Substitutions in an antibody Fv modelled against a Bacillales zinc-ribbon protein

A loop glutamate, set between two aromatic patches and reached by both antibody chains, was the most distinctive residue of this site on a zinc-ribbon domain-containing protein from Bacillales. All structures and binding effects described here were computed, and none of the antibodies was made or assayed.

Target sequence: MTQTNDKLTCIKCGFEPEYESAEFCMNCGYELDSNYCTNDHCMSRNNGERIPLPSYACFCDGCGSESTYYLDGFISPSNVDRN

Starting Fv: VH: QVQLVQSGAEVKKPGSSVKVSCKASGGSLSNHTVSWVRQAPGQGLEWMGWILQFFGSTNYAQKFQGRVIITADESSNTAYMELNSLKSEDTAVYYCAKKAAVVLDSSGRQTPGSTYIWGQGTMVTVSS VL: DIVLTQTPLSLPVSLGDQASISCRSSQSLLLDGKTNNLHWYLQKPGQSPKLLIYKASNRASGVPDRFSGSGSGTDFTLKISRVEAEDLGVYFCSQRGPSRRLTFGAGTKLELK

Here is the predicted structure of the unmutated complex.
Amino acid sequence: MTQTNDKLTCIKCGFEPEYESAEFCMNCGYELDSNYCTNDHCMSRNNGERIPLPSYACFCDGCGSESTYYLDGFISPSNVDRN
Amino acid sequence: QVQLVQSGAEVKKPGSSVKVSCKASGGSLSNHTVSWVRQAPGQGLEWMGWILQFFGSTNYAQKFQGRVIITADESSNTAYMELNSLKSEDTAVYYCAKKAAVVLDSSGRQTPGSTYIWGQGTMVTVSS
Amino acid sequence: DIVLTQTPLSLPVSLGDQASISCRSSQSLLLDGKTNNLHWYLQKPGQSPKLLIYKASNRASGVPDRFSGSGSGTDFTLKISRVEAEDLGVYFCSQRGPSRRLTFGAGTKLELK
């Protein structure tokens, strides 16, 4: 199954890039990045390509491994309210 | 356009440390990954690691983990690479580099005009 | 980390020759089925590397059309249709992978016979 990527946002200011090829955020100048699963084994379910993750994901929803954004210190898990 | 100017050549003894500086002009480094890359004489390039000062994050190549410390000083717009426990095989030219600004192509899309801006290089010689 | 393997490591030529340099990656560099994150640089003696080709096949600004890049996934090629004296130097491939980790090929020295 091909996993589609959600829109990626600038991790500094939240601005959504207008182009896939953008290298820098138009709003704040931050160097744009993409978030990926760090588990090489997940590549087999994506035709040998790295699994893209949403900008907010600290862990891969397919295998539970850390994301690149989490390991690089850009994001951290947050608590969710339980009702 | 950002320009990166590095500190001058150094001669060091085995077992000592070296700290190379990389000062930027024409733009701030704080929102950009600054990478350090070295090239031993007659050899290829080796990536050592990067710093992204805004998040306080560093990432080091496994070969240099435990020996390299990359830092930055926002007030001076300068990044630093310190390599400890020097050996003769650490003799190399050390470069800092950052991503260059993009330009618009003929269709109006942003494209890289140059992928990286490189410092001029710093020769570090380790000899007894 | 991703390993890039270049061949040949030395490429003696005469001016006017065609030159061809290979770069193979230990992992696919194809992103989203579309973009190959592989770049080519030329480094002349005493200079910093300069970008020639980005994303496998796109010439950087100011690069002559005698330079071309091709390939996808794990196998990439740089070609020079007619070598000129200014083209001599060391060519290397590079990639910037997940977590912005860079790796480089060992380089191919393009030199006169």
């Amino acid at each position: 199954m091909t996993q589609t990527n959600d829109k990626l946002t600038c991790i500094k200011c939240g601005f959504e890039p207008e182009y896939e090829s953008a290298e820098f955020c138009m709003n704040c100048g931050y160097e744009l990045d993409s978030n990926y699963c760090t588990n090489d084994h997940c590549m087999s379910r994506n035709n040998g390509e790295r699994i893209p993750l949403p900008s907010y994901a600290c862990f891969c929803d397919g295998c539970g491994s850390e994301s690149t954004y989490y390991l690089d210190g850009f994001i951290s898990p947050s608590n969710v309210d339980r009702n | 356009q950002v320009q990166l100017v590095q500190s001058g050549a150094e001669v060091k003894k085995p077992g000592s440390s070296v700290k190379v500086s990389c000062k930027a002009s024409g733009g701030s480094l704080s929102n950009h990954t600054v990478s350090w890359v070295r090239q031993a004489p007659g050899q290829g390039l080796e990536w050592m690691g990067w710093i992204l000062q805004f998040f306080g994050s560093t990432n080091y190549a496994q070969k240099f983990q435990g020996r390299v410390i990359i830092t930055a000083d926002e007030s001076s717009n300068t990044a630093y690479m310190e390599l400890n426990s020097l050996k003769s095989e650490d003799t190399a030219v050390y470069y800092c580099a950052k991503k260059a600004a993009v330009v618009l192509d003929s269709s109006g899309r942003q494209t890289p005009g140059s992928t990286y801006i490189w410092g001029q290089g710093t020769m570090v010689t380790v000899s007894s | 980390d991703i390993v890039l393997t270049q061949t040949p490591l030395s490429l003696p030529v005469s001016l006017g020759d065609q030159a061809s340099i290979s770069c193979r990656s230990s992992q696919s560099l194809l992103l989203d089925g579309k973009t190959n994150n592989l770049h080519w640089y030329l480094q002349k003696p005493g200079q910093s590397p300069k970008l020639l080709i980005y994303k496998a096949s796109n010439r950087a600004s100011g690069v002559p059309d005698r330079f071309s890049g091709s390939g996808s996934g794990t196998d990439f090629t740089l070609k020079i249709s007619r070598v000129e004296a200014e083209d001599l130097g060391v060519y290397f491939c590079s990639q910037r992978g997940p977590s912005r980790r860079l790796t480089f090929g060992a380089g191919t020295k393009l030199e006169l016979k």

Numbering is sequential along each chain and follows no antibody scheme. Binder residues are labelled heavy or light, and all others belong to the target.

In the starting model, that glutamate, Glu31, met heavy Thr33, heavy Lys99, light Arg96 and light Arg100. CDR-H2 covered Ile11, Tyr30 and Phe74 and reached the helical Asp72, CDR-H3 lay against Glu23 and Phe24, and CDR-L1 contacted Asp40, Glu49 and Arg50. In each round, a script altered the working design, the best so far, and the variant was compared with it.

1. Heavy L52I + light G33R gave a predicted gain. In CDR-H2, heavy Ile52 stayed against Phe74 but gave up the leucine's contact with Tyr30. In CDR-L1, light Arg33 kept the glycine's backbone hydrogen bond to Glu49 and added a bond to Asn46, while heavy Lys99 formed a salt bridge with Glu31. The added polar contacts may have helped, although neither substitution could be credited separately. Both entered the working design.

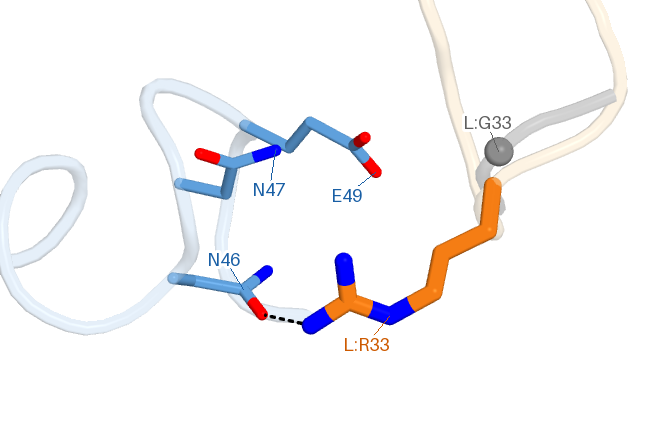
Light G33R beside Asn46, Asn47 and Glu49, with the old residue in gray, the new side chain in orange and target residues in blue. These views use one predicted model apiece and draw its polar contacts as dashes; the text counts only contacts that most of the models share.

2. Computed binding went down with heavy N31W + light Q27Y. Heavy Asn31 in CDR-H1 had hydrogen-bonded to Lys12 and the Cys28 backbone, whereas tryptophan only rested against Lys12 and Tyr30. Light Tyr27 in CDR-L1 preserved the glutamine's bond to Asp40 but not the one to Arg50. An amide can both donate and accept hydrogen bonds, and the rings apparently replaced that versatility poorly. The pair was dropped.

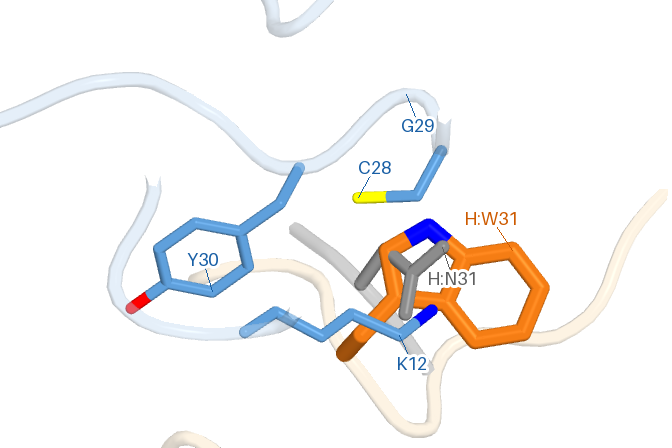
Heavy N31W with Lys12, Cys28, Gly29 and Tyr30.

3. Heavy T33A left predicted affinity about the same. The threonine's hydrogen bond to Glu31 gave way to one from the alanine backbone, and neighbouring heavy His32 picked up contacts with Gly29 and Glu31. The hydroxyl therefore seemed dispensable, but the working design kept it.

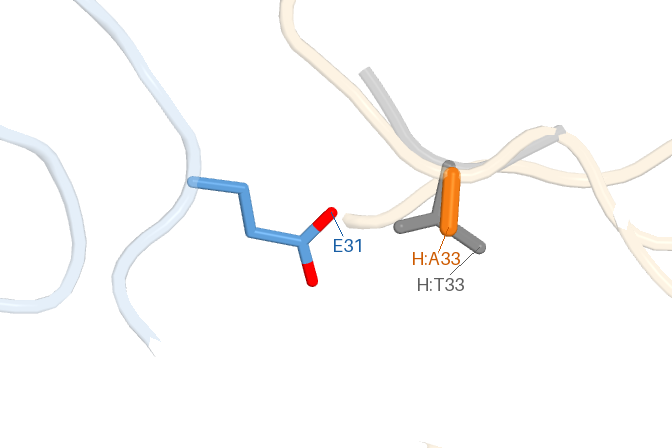
Heavy T33A next to Glu31.

4. Heavy N59Y + light L30I came out behind in the prediction. Heavy Asn59 in CDR-H2 had hydrogen-bonded to Asp72, which the tyrosine only grazed. Light Ile30 lay against Glu49 as leucine had, but nearby light Arg33 lost its bonds to Asn46 and Glu49. Either region could have been responsible, and neither substitution was retained.

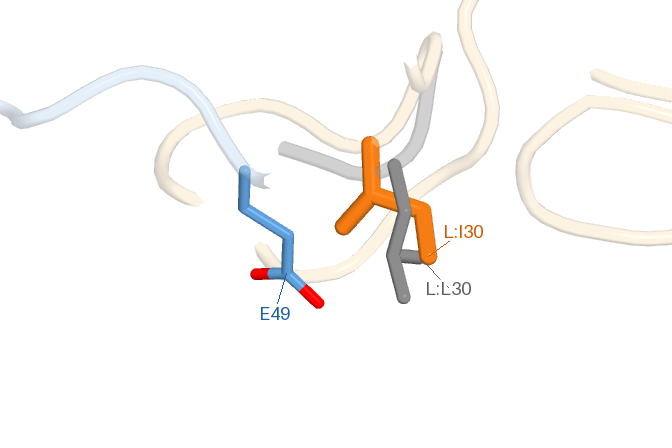
Light L30I next to Glu49.

5. Light S99N underperformed in silico and was set aside. At this CDR-L3 position, asparagine maintained the serine's hydrogen bond to Asp72 and also pressed against Thr68 and Asp72. Adjacent light Arg100, however, lost its salt bridge to Glu31. The local contacts did not explain the loss, though a side chain larger than serine may have sat less comfortably against the helix.

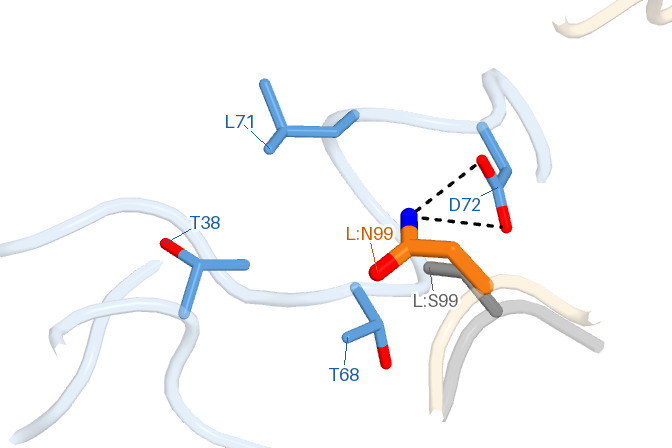
Light S99N among Thr38, Thr68, Leu71 and Asp72.

6. Heavy N31Y + light Q27Y + light S99T produced a large predicted loss. Heavy Tyr31 made a backbone hydrogen bond to Tyr30 in place of the asparagine's bonds to Lys12 and Cys28. Light Tyr27 bonded to His41 instead of Asp40 and Arg50, and light Thr99 no longer engaged Asp72. Polar anchors in separate loops had thus gone together, which plausibly accounted for the size of the effect. The variant was discarded.

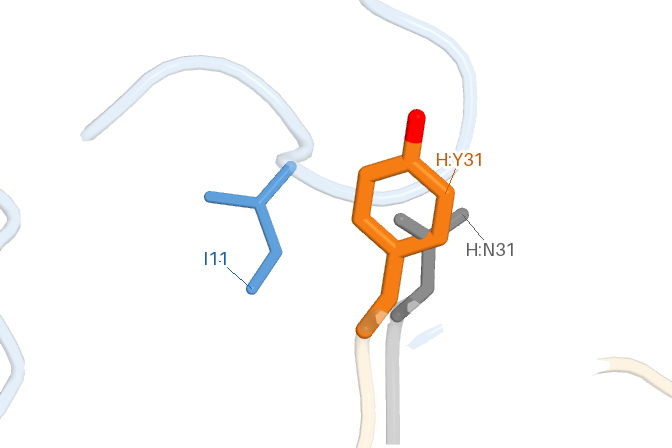
Heavy N31Y near Ile11, with the old binder superimposed on the new pose.

7. Heavy N59I was expected to reduce affinity and was not kept. Isoleucine has no side-chain donor for a carboxylate, and it scarcely reached Asp72. Because no other substitution accompanied it, this round gave the clearest support for the value of the hydrogen bond from heavy Asn59, in agreement with the tyrosine in round 4.

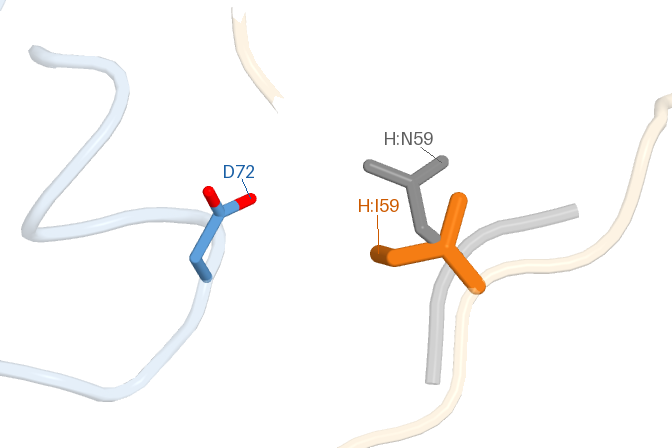
Heavy N59I opposite Asp72.

8. Heavy G113E + light L30R came out roughly level in the prediction. Heavy Gly113 in CDR-H3 had bonded to Glu23 through its backbone, but the glutamate found no stable partner, perhaps because like charges repel. Light Arg30 added a salt bridge to the leucine's contact with Glu49, while the bonds from light Gln27 to Arg50 and light Arg33 to Asn46 disappeared. Gains and losses may have cancelled, and the working design stood.

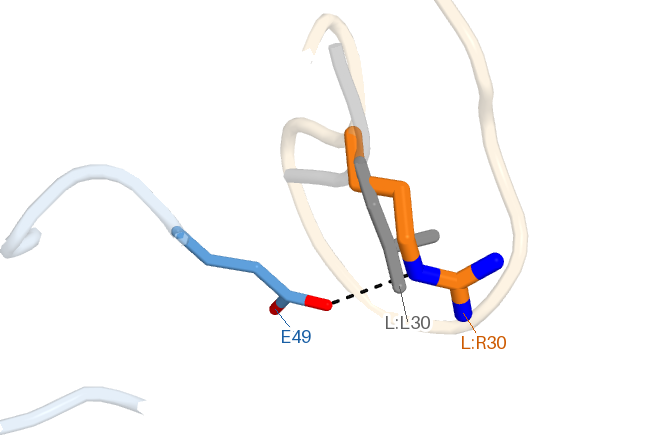
Light L30R beside Glu49.

9. Heavy K99Q + light D32V lowered computed binding. Heavy Lys99 in CDR-H3 had formed salt bridges with Glu23 and Glu31 and leaned on Phe24, whereas glutamine offered only a hydrogen bond to Glu31. Light Val32 made firmer contact with Tyr36 and Pro52 than the aspartate had, but the Fv shifted and heavy Asn31 lost its bond to Cys28. Removing a positive charge between the glutamates was a likely cause, though it was not examined alone. The pair was rejected.

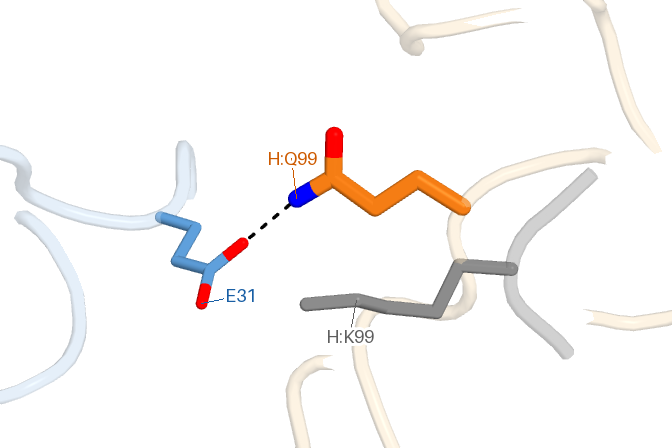
Heavy K99Q at Glu31, with the old binder overlaid on the new pose.

10. Heavy F54L + light S99Y + light R100K fell far behind in the prediction and was abandoned. Previously, heavy Phe54 had lain against Lys12, light Ser99 had bonded to Asp72, and light Arg100 had paired with Glu31 and Asp33. The variant could not be placed reliably on the target, so its contacts were unknown. A bulky tyrosine at the serine position was one suspect, given round 5.

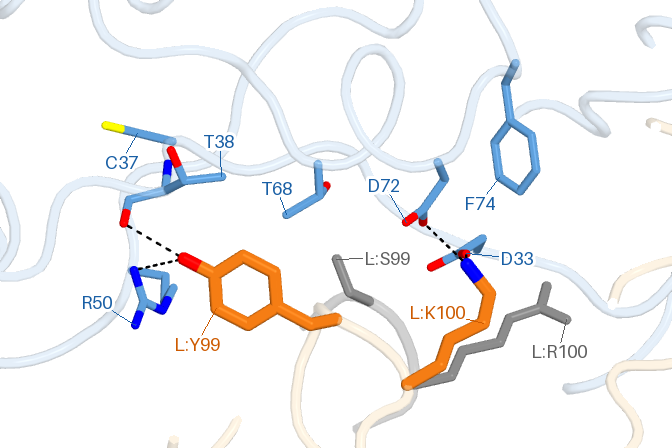
Light R100K and light S99Y with target residues including Asp33, Arg50, Thr68 and Asp72.

11. Computed binding went down sharply with heavy N59R + light R100D, which was also dropped. Again no dependable binding arrangement emerged. Aspartate put a negative charge where light Arg100 had faced Glu31 and Asp33, making repulsion a reasonable inference. Arginine at heavy position 59 could in principle pair with Asp72, but it is much longer than asparagine, and its own effect was unresolved.

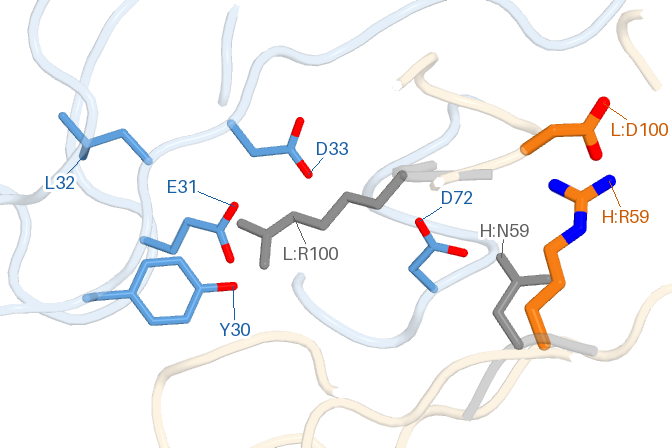
Light R100D and heavy N59R, with the variant laid onto the earlier design's pose near Glu31, Asp33 and Asp72.

12. Heavy L104T + heavy P112R + light R33G made little predicted difference and was not adopted. In CDR-H3, heavy position 104 had no lasting target contact with either residue, and heavy position 112 only brushed the Glu23 loop. Light Gly33 lost the bond to Asn46 but retained the backbone bond to Glu49. This suggested that the arginine from round 1 was not essential, unless the other substitutions compensated for it.

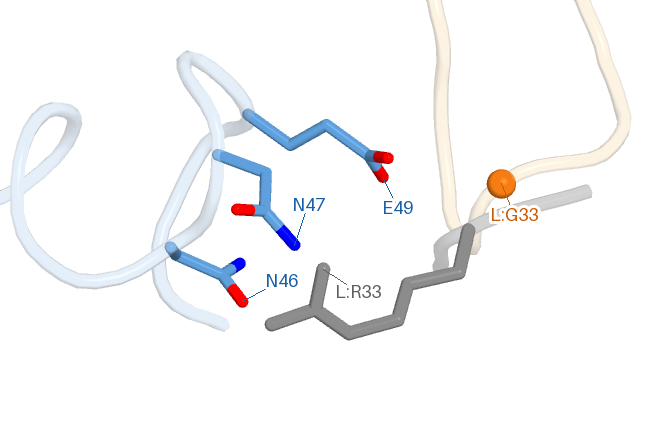
Light R33G with Asn46, Asn47 and Glu49.

13. Heavy F55W was expected to enhance affinity. Phenylalanine at this CDR-H2 position had covered Ile11, Tyr30 and Phe74. Tryptophan held all of these, extended to Lys12 and hydrogen-bonded to Tyr30. Its broad indole ring, which carries an NH donor, appeared well matched to a hydrophobic patch with a polar edge. The gain was attributable to this one substitution, which joined the working design.

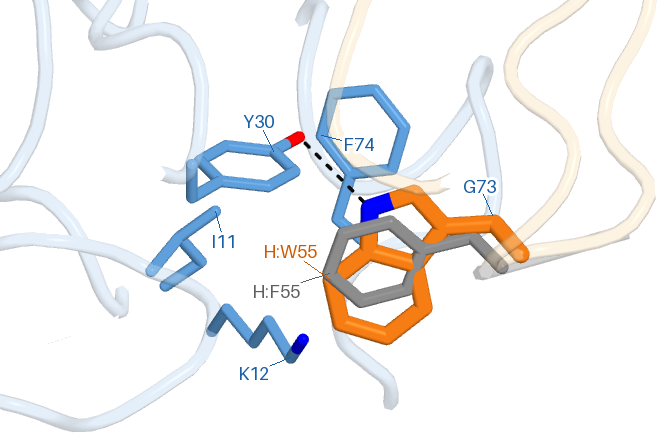
Heavy F55W against Ile11, Lys12, Tyr30, Gly73 and Phe74.

14. Heavy A101V + light R96K + light R100K outperformed the working design in silico. In CDR-L3, light Lys96 preserved the salt bridge to Glu31 and light Lys100 preserved the one to Asp33, although the bond from light Arg100 to the Glu31 backbone was lost. Heavy Val101 made no consistent contact, where alanine had skimmed Phe24. Further along CDR-H3, heavy Val102 regained Phe24 and heavy Gln110 reached Tyr19, so a better-seated loop may have contributed. All three were carried forward without individual credit, and the result suggested that light R100K alone had not caused the loss in round 10.

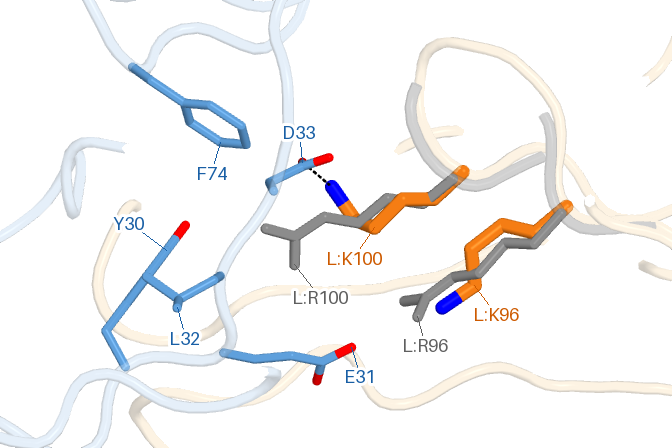
Light R100K and light R96K near Tyr30, Glu31, Leu32, Asp33 and Phe74.

15. Heavy N31K + light P98V led to a large predicted loss, and no trustworthy model of the complex was obtained. Heavy Asn31 had bonded to Lys12, Cys28 and Glu31, and light Pro98 had rested on Arg50. Lysine may have been repelled by Lys12, and removing proline may have loosened CDR-L3, but these possibilities could not be separated. The working design was unchanged.

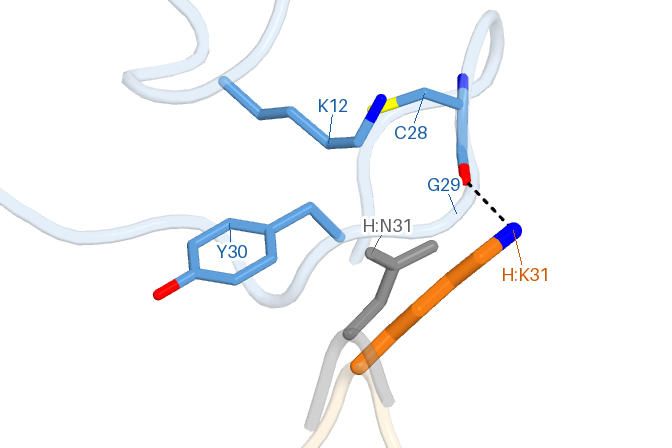
Heavy N31K with Lys12, Cys28, Gly29 and Tyr30.

The best design overall was that of round 14, carrying heavy L52I + F55W + A101V and light G33R + R96K + R100K. It came out far ahead of the starting Fv in the prediction, with moderate confidence in the modelled interface.

Final Fv: VH: QVQLVQSGAEVKKPGSSVKVSCKASGGSLSNHTVSWVRQAPGQGLEWMGWIIQFWGSTNYAQKFQGRVIITADESSNTAYMELNSLKSEDTAVYYCAKKAVVVLDSSGRQTPGSTYIWGQGTMVTVSS VL: DIVLTQTPLSLPVSLGDQASISCRSSQSLLLDRKTNNLHWYLQKPGQSPKLLIYKASNRASGVPDRFSGSGSGTDFTLKISRVEAEDLGVYFCSQKGPSKRLTFGAGTKLELK

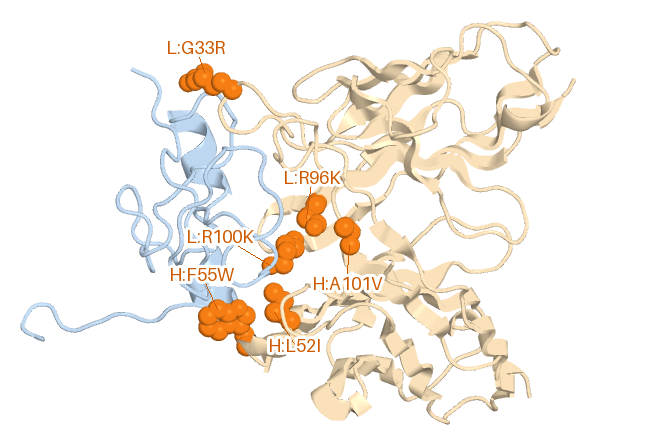
The final complex, with the target in pale blue, the binder in pale orange and side chains that differ from the start as orange spheres.

For this target, the predictions favored a large aromatic side chain at heavy 55, preferably tryptophan, over Ile11, Tyr30 and Phe74. They also favored positive charges at heavy 99, light 96 and light 100, facing Glu23, Glu31 and Asp33, with lysine serving at each. Asp72 was best met by compact hydrogen-bond donors, heavy Asn59 and light Ser99. The amides of heavy Asn31, at Lys12 and Cys28, and light Gln27, at Asp40 and Arg50, appeared worth keeping, although they were only replaced in combinations. Heavy 33 tolerated alanine, and the CDR-L1 side chains around Glu49 seemed to allow some latitude. The predictions argued against swapping the compact polar anchors for bulky or hydrophobic residues, and against neutralizing or reversing the charges that faced the acidic loop.